Researcher: The target is a YCII-related domain-containing protein from Alphaproteobacteria: MPKFLLVYHGKPDIQSREDGVNHMQAWKAWSASIAEAVIDPGLPVGPSKTITPDGVEDHGGANPASGMTVLQADTMEDAIALAKGCPHLSGTGTIEIAEALDMEM

The starting antibody Fv has heavy (HC) and light (LC) chains, each numbered sequentially: VH: QVQLVQSGAEVKKPGASVKVSCKASGYTFTSYLMHWVRQAPGQGLEWMGRIFPKSGRTKYAPRLQDRVTMTRDTSTSTVYMELSSLRSEDTAVYYCARNDLANPKTEFYWGQGTTVTVSS VL: DVVMTQSPLSLPVTLGQPASISCKSSQSLDSFRQFNYLNWFQQRPGQSPRRLIYEVSNLDSGVPDRFSGSGSGTDFTLKISRVEAEDVGVYYCMQESVITSTFGQGTRLEIK

Predicted complex (target, then binder):
Amino acid sequence: MPKFLLVYHGKPDIQSREDGVNHMQAWKAWSASIAEAVIDPGLPVGPSKTITPDGVEDHGGANPASGMTVLQADTMEDAIALAKGCPHLSGTGTIEIAEALDMEM
Amino acid sequence: QVQLVQSGAEVKKPGASVKVSCKASGYTFTSYLMHWVRQAPGQGLEWMGRIFPKSGRTKYAPRLQDRVTMTRDTSTSTVYMELSSLRSEDTAVYYCARNDLANPKTEFYWGQGTTVTVSS
Amino acid sequence: DVVMTQSPLSLPVTLGQPASISCKSSQSLDSFRQFNYLNWFQQRPGQSPRRLIYEVSNLDSGVPDRFSGSGSGTDFTLKISRVEAEDVGVYYCMQESVITSTFGQGTRLEIK
Repeated sequence: MPKFLLVYHGKPDIQSREDGVNHMQAWKAWSASIAEAVIDPGLPVGPSKTITPDGVEDHGGANPASGMTVLQADTMEDAIALAKGCPHLSGTGTIEIAEALDMEM
Repeated sequence: QVQLVQSGAEVKKPGASVKVSCKASGYTFTSYLMHWVRQAPGQGLEWMGRIFPKSGRTKYAPRLQDRVTMTRDTSTSTVYMELSSLRSEDTAVYYCARNDLANPKTEFYWGQGTTVTVSS
Repeated sequence: DVVMTQSPLSLPVTLGQPASISCKSSQSLDSFRQFNYLNWFQQRPGQSPRRLIYEVSNLDSGVPDRFSGSGSGTDFTLKISRVEAEDVGVYYCMQESVITSTFGQGTRLEIK
């Protein structure tokens, strides 16, 4: 069964401490509702850096990652349906989904 | 009403396998998850794993993952737990239990337990 | 994996007095890395377990209000305000996550 990497970008719409608490609870509820698909619930990440052949740049590019999750689903369409309920999808929050390729070497 | 009815007691020799069944009724079988939990005589509860009946996907305790297999039959609303390469320390009461992660208030309902005795 | 550690393992209590049971997790149950539910169970002698508390502090249906749960992060507590004879048994905390679940070792409550 294929695995899918979800990469979080941008920021959810959180304007107060109460919004932050509600967001954490919504994230918990979403995770529980899709639990059978979760391989790695993931982590939020802080500011990122870019490593190039010429050195280290102090930024994450045009659209830096803000976290990740790994899901398992039968198809990309199924993975998208699971991800649509995610509380990250507010404000400027977006989710990039890509199939992890099972490459035998 | 919710019922979880487990198969009867088993006596096994070391090295054998055992397969315990848990038949569910009184609720939508595919909408809730099923745990397996065991308890050796005089000991505490040990979580063995769980199955999501809709998909058949499983999550196992790392300590048991090489020996435990959980399956289900949606046509009979039954879950199964099979434990292989039995040892004397696998002597325990084995419980199935149902709850729902998405709605934590959902009743955590337990089967009656199945005694498995492993003796040489 | 998440280890749940209970203390004390044996708790003799005088009838009518309060009791307190501690449960500590090897990692925070509030982190975004792992969204966990903390439950408490009671097992009376000769019976299947029964849930008392879900989500740290919510009483399950039919559970007397002399039971209460509290805590956050790695530290959780079950309290009985006045122990009654029917409270004799073994108490377990359990973390439940989208990956695995684990029980504490149990705390045996007895009337002395």

Modeller: Every structure and binding outcome here is predicted; none is measured.

Researcher: LC F32 rests against target M24 and P44, and LC R33 against target L43. Do LC F32->Y and R33->K together cost us any binding?

Modeller: No, predicted binding holds. Both keep those contacts, and the tyrosine also reaches target W27. The parent, our best design so far, stays unchanged.

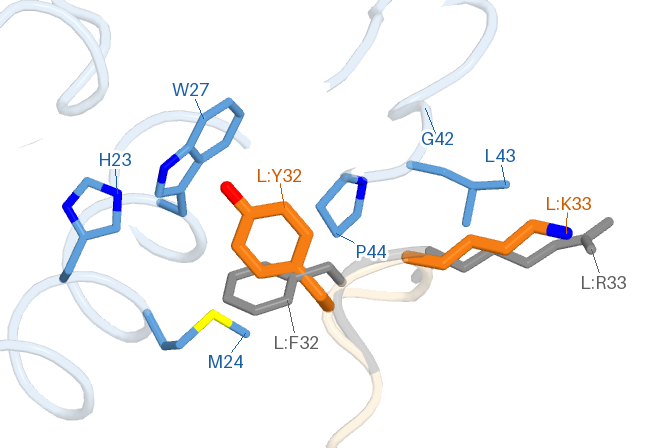
LC F32->Y and R33->K near target M24, W27, L43 and P44, with old side chains gray, new ones orange and target residues blue. Only one of the repeated predictions is pictured each time, with dashes for its possible hydrogen bonds; the discussion ignores those that don't recur across predictions.

Researcher: HC K54 only grazes target E36. Does HC K54->Y compromise binding?

Modeller: Yes, predicted binding falls sharply, and no reliable bound arrangement emerges. Losing a positive charge near the glutamate may matter, but so slight a contact hardly explains it.

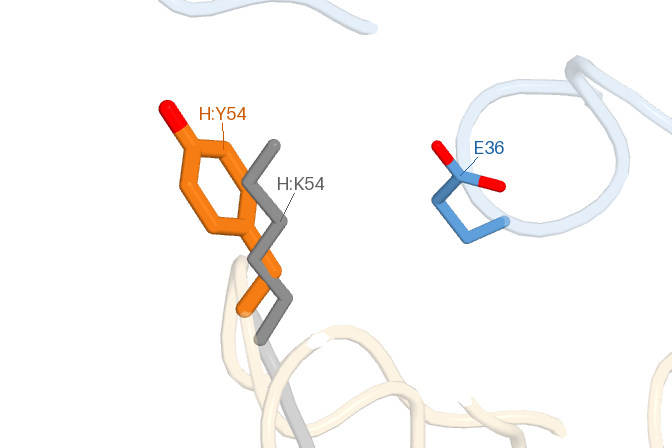
HC K54->Y near target E36.

Researcher: HC F52 lies against target A35 and E36. Does the antibody bind better with HC F52->L?

Modeller: No, the prediction is far worse, and the candidate cannot be placed with confidence. This spot may need a flat aromatic ring, which leucine lacks.

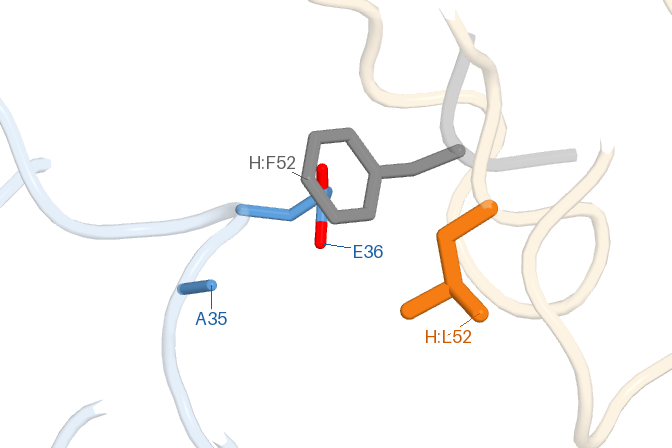
HC F52->L near target A35 and E36.

Researcher: LC Y37 touches target A32. Does LC Y37->F make a stronger binder or a weaker one?

Modeller: Neither; predicted binding is equivalent, so the parent stays. The ring meets target K28 instead, and LC F32 picks up target H23. The hydroxyl seems dispensable.

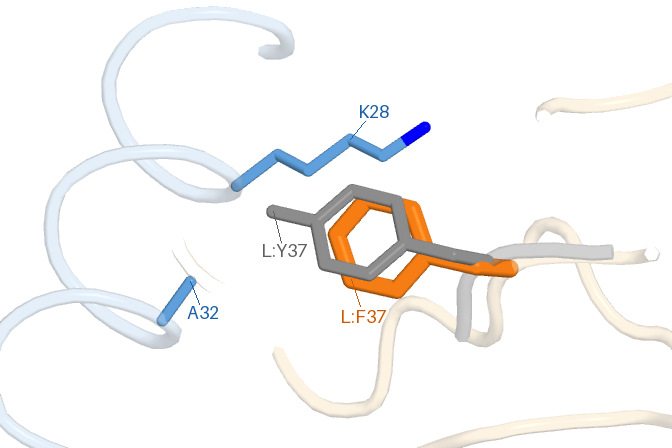
LC Y37->F near target K28 and A32.

Researcher: HC K59 hydrogen-bonds to target V38's backbone, and LC D30 brushes target M24. Is there a cost to HC K59->R with LC D30->E?

Modeller: None is predicted, but neither swap is kept. Arginine adds a bond to target I39's backbone without evident benefit, while the glutamate remains peripheral.

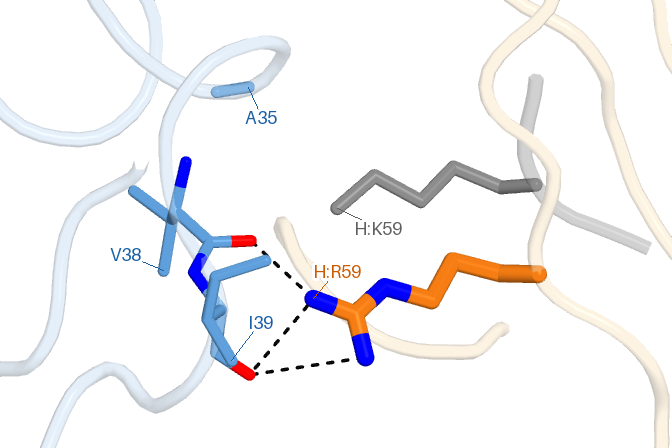
HC K59->R near target A35, V38 and I39.

Researcher: HC F52 contacts target A35 and E36, and LC Y37 target A32. Does combining HC F52->Y with LC Y37->W compromise binding?

Modeller: No, it's a large predicted improvement, and this candidate becomes the parent. The tyrosine retains target E36, while the tryptophan spans target K28 and A32. HC K59 gains a bond to target A35's backbone, HC A102 meets target A32, and LC R33 reaches target Y8. The broader indole may seat the antibody better against the helix, but neither swap can be credited alone.

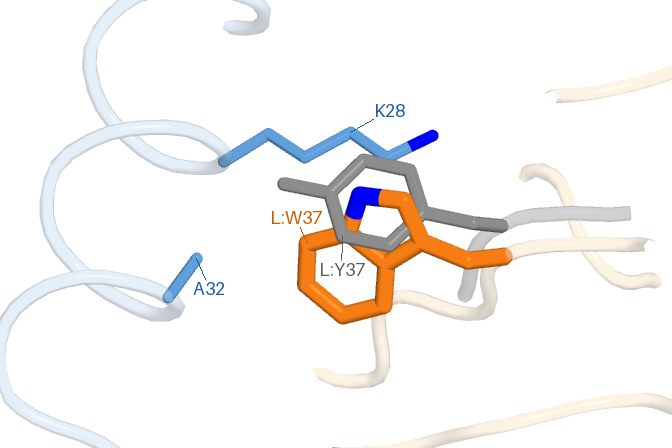
LC Y37->W near target K28 and A32.

Researcher: LC V98 sits among target S31, A35, V38 and P41. Is binding better with LC V98->I?

Modeller: No, it's predicted to be worse, so valine stays. Isoleucine touches the same residues, and HC Y52 gains target A35. The contacts don't explain the loss; perhaps the extra carbon crowds a snug site.

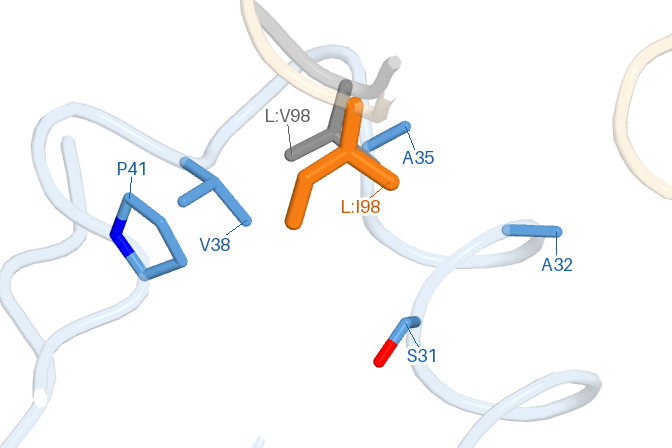
LC V98->I near target S31, A35, V38 and P41.

Researcher: LC R33 now lies against target Y8, W27, G42, L43 and P44. It hydrogen-bonds to target T69 and the backbones of target P41, L43 and M68. Is the LC R33->F candidate stronger or weaker?

Modeller: A stronger predicted binder, and the new parent. Phenylalanine keeps the packing without those hydrogen bonds, while LC V98 loses target S31. A ring probably suits this largely hydrophobic patch because it fills the space without burying a charge.

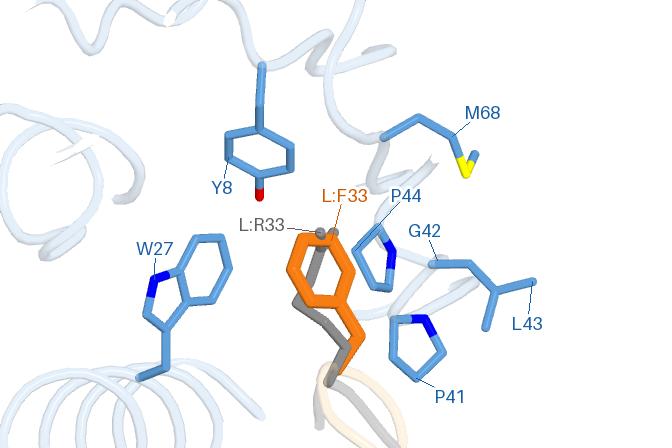
LC R33->F near target Y8, W27, G42, L43 and P44.

Researcher: LC F35 covers target W27, K28 and S31. Does LC F35->Q cost us anything?

Modeller: Yes, predicted binding drops, so phenylalanine stays. Glutamine keeps only target K28, and LC F32 trades target P44 for H23. LC E55 gains a salt bridge to target K28 and LC V98 regains target S31, but these apparently cannot replace the ring's packing along the helix.

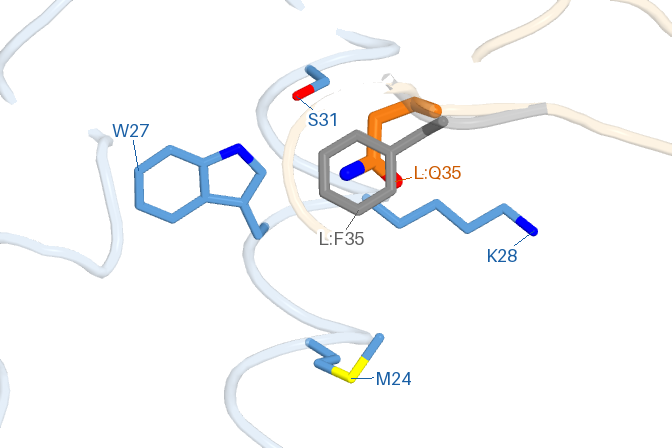
LC F35->Q near target W27, K28 and S31.

Researcher: LC N36 hydrogen-bonds through its backbone to target K28, and LC V98 touches target A35, V38 and P41. Do LC N36->Y and V98->E compromise binding?

Modeller: Yes, they compromise predicted binding and are dropped. The backbone bond persists. The glutamate hydrogen-bonds to target S31 and retains target A35 and P41, but loses V38. A charge among nonpolar neighbours may be costly, though the tyrosine could also contribute.

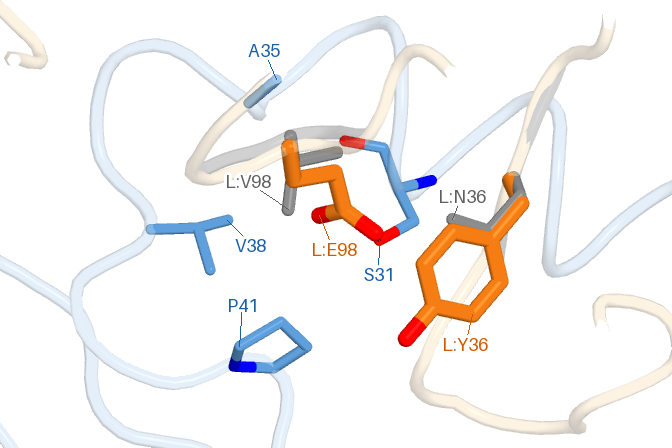
LC V98->E and N36->Y, with target S31, A35, V38 and P41.

Researcher: HC R57 touches target M1 and E36 and bonds to the backbones of target E36 and Q72. LC N36 has its backbone bond to target K28. Is binding better with HC R57->N plus LC N36->M?

Modeller: No, it's predicted to be about the same, and the parent stands. Asparagine keeps only the bond to target E36, and methionine keeps the one to target K28. HC S55 adds a backbone bond to target E36, perhaps offsetting losses: HC K59 also releases target A35, and LC Q34 target P41.

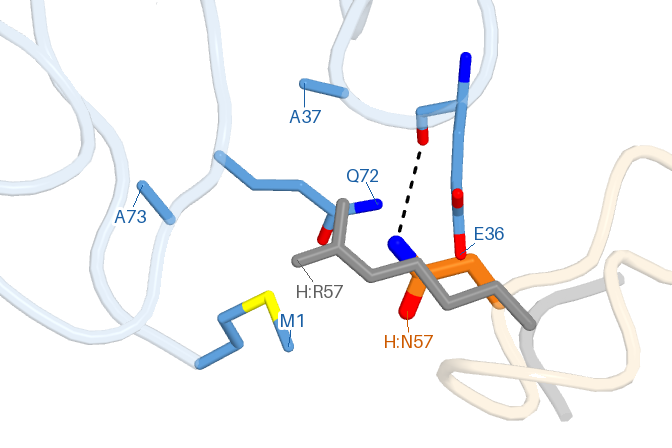
HC R57->N near target M1, E36 and Q72.

Researcher: LC F33 nestles against target Y8, W27, G42, L43 and P44. Does LC F33->V give a stronger or weaker binder?

Modeller: A weaker one in the prediction, so the ring stays. Valine reaches only target W27 and L43, although LC V98 regains target S31. Being hydrophobic seems insufficient without the size to span this patch.

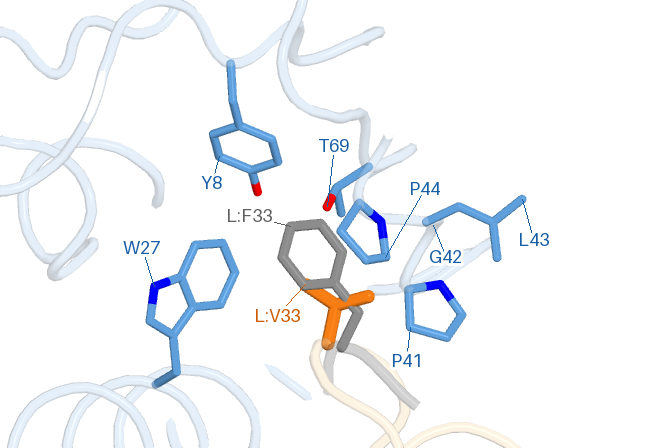
LC F33->V near target Y8, W27, L43 and P44.

Researcher: Given LC N36's backbone bond to target K28, does LC N36->M alone cost anything?

Modeller: No, modelled binding holds, and the parent is unchanged. The bond survives, presumably because it doesn't depend on the side chain.

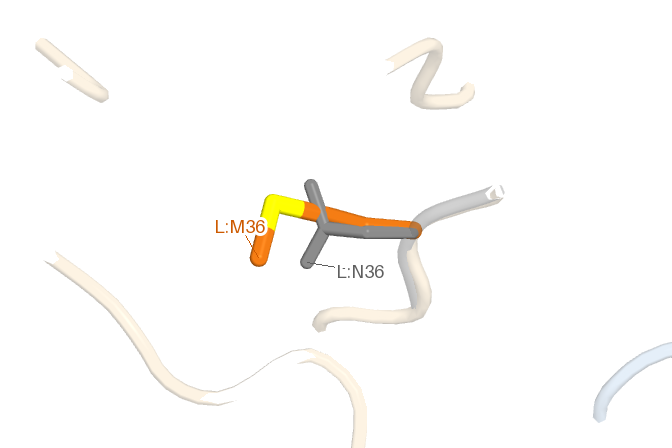
LC N36->M, with no target residue close enough to draw.

Researcher: Does HC R57->N alone compromise binding, given the arginine's contacts with target M1, E36 and Q72?

Modeller: No, it's predicted to match the parent, which we keep. Asparagine loses target M1 and Q72 but still touches E36 and bonds to its backbone. HC S55 adds a backbone bond to target E36. Arginine's reach appears unnecessary.

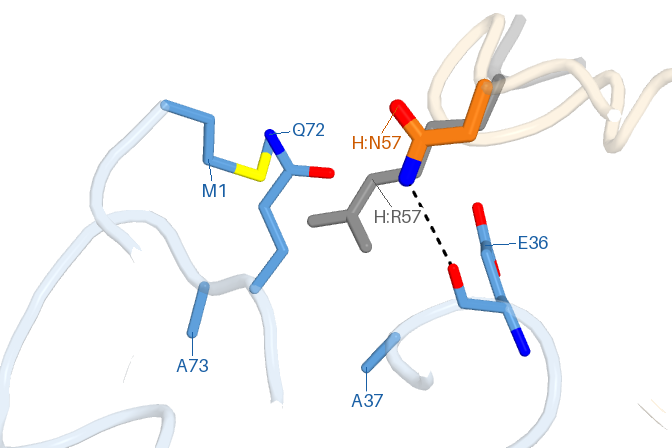
HC R57->N near target M1, E36 and Q72.

Researcher: LC Q34 touches target P41 and bonds to target G42's backbone. Does the antibody bind better with LC Q34->R?

Modeller: No, predicted binding is about the same, so glutamine stays. Arginine touches target P41 and L43 without that bond, and LC F32 loses target P44. The gains and losses may cancel.

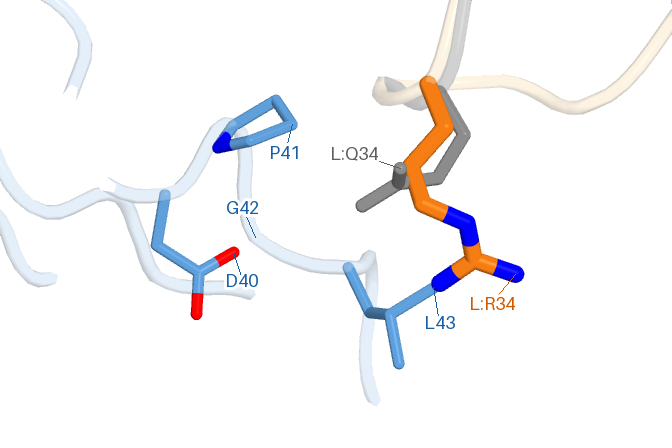
LC Q34->R near target P41, G42 and L43.

Researcher: Which candidate is best overall?

Modeller: The one carrying HC F52->Y, LC Y37->W and LC R33->F, with a confidently modelled interface and far better predicted binding than the start: VH: QVQLVQSGAEVKKPGASVKVSCKASGYTFTSYLMHWVRQAPGQGLEWMGRIYPKSGRTKYAPRLQDRVTMTRDTSTSTVYMELSSLRSEDTAVYYCARNDLANPKTEFYWGQGTTVTVSS VL: DVVMTQSPLSLPVTLGQPASISCKSSQSLDSFFQFNWLNWFQQRPGQSPRRLIYEVSNLDSGVPDRFSGSGSGTDFTLKISRVEAEDVGVYYCMQESVITSTFGQGTRLEIK

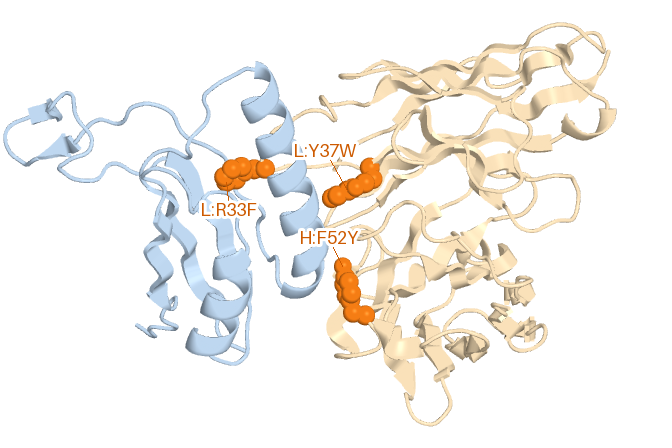
The final complex, target pale blue and binder pale orange, with side chains that differ from the start as orange spheres.

Researcher: What does this target want from a binder?

Modeller: The predictions favor aromatic side chains in the first LC binding loop. LC F33 spans the target patch around Y8, W27, L43 and P44, while LC F35 and W37 cover the target helix from W27 to A32. Small, nonpolar LC V98 suits the site by target A35, V38 and P41. Beside target E36, they favor a ring at HC position 52 and keeping HC K54. The benefit of HC Y52 and LC W37 is seen only as a pair.

The swaps to avoid, by these predictions, are those that shrink LC F33, remove the ring at LC 35 or HC 52, put tyrosine at HC 54, or add bulk, and possibly charge, at LC 98. LC 34, LC 36 and HC 57 tolerate some change without gain. Overall, the predictions favor well-fitted aromatic packing over extra polar contacts.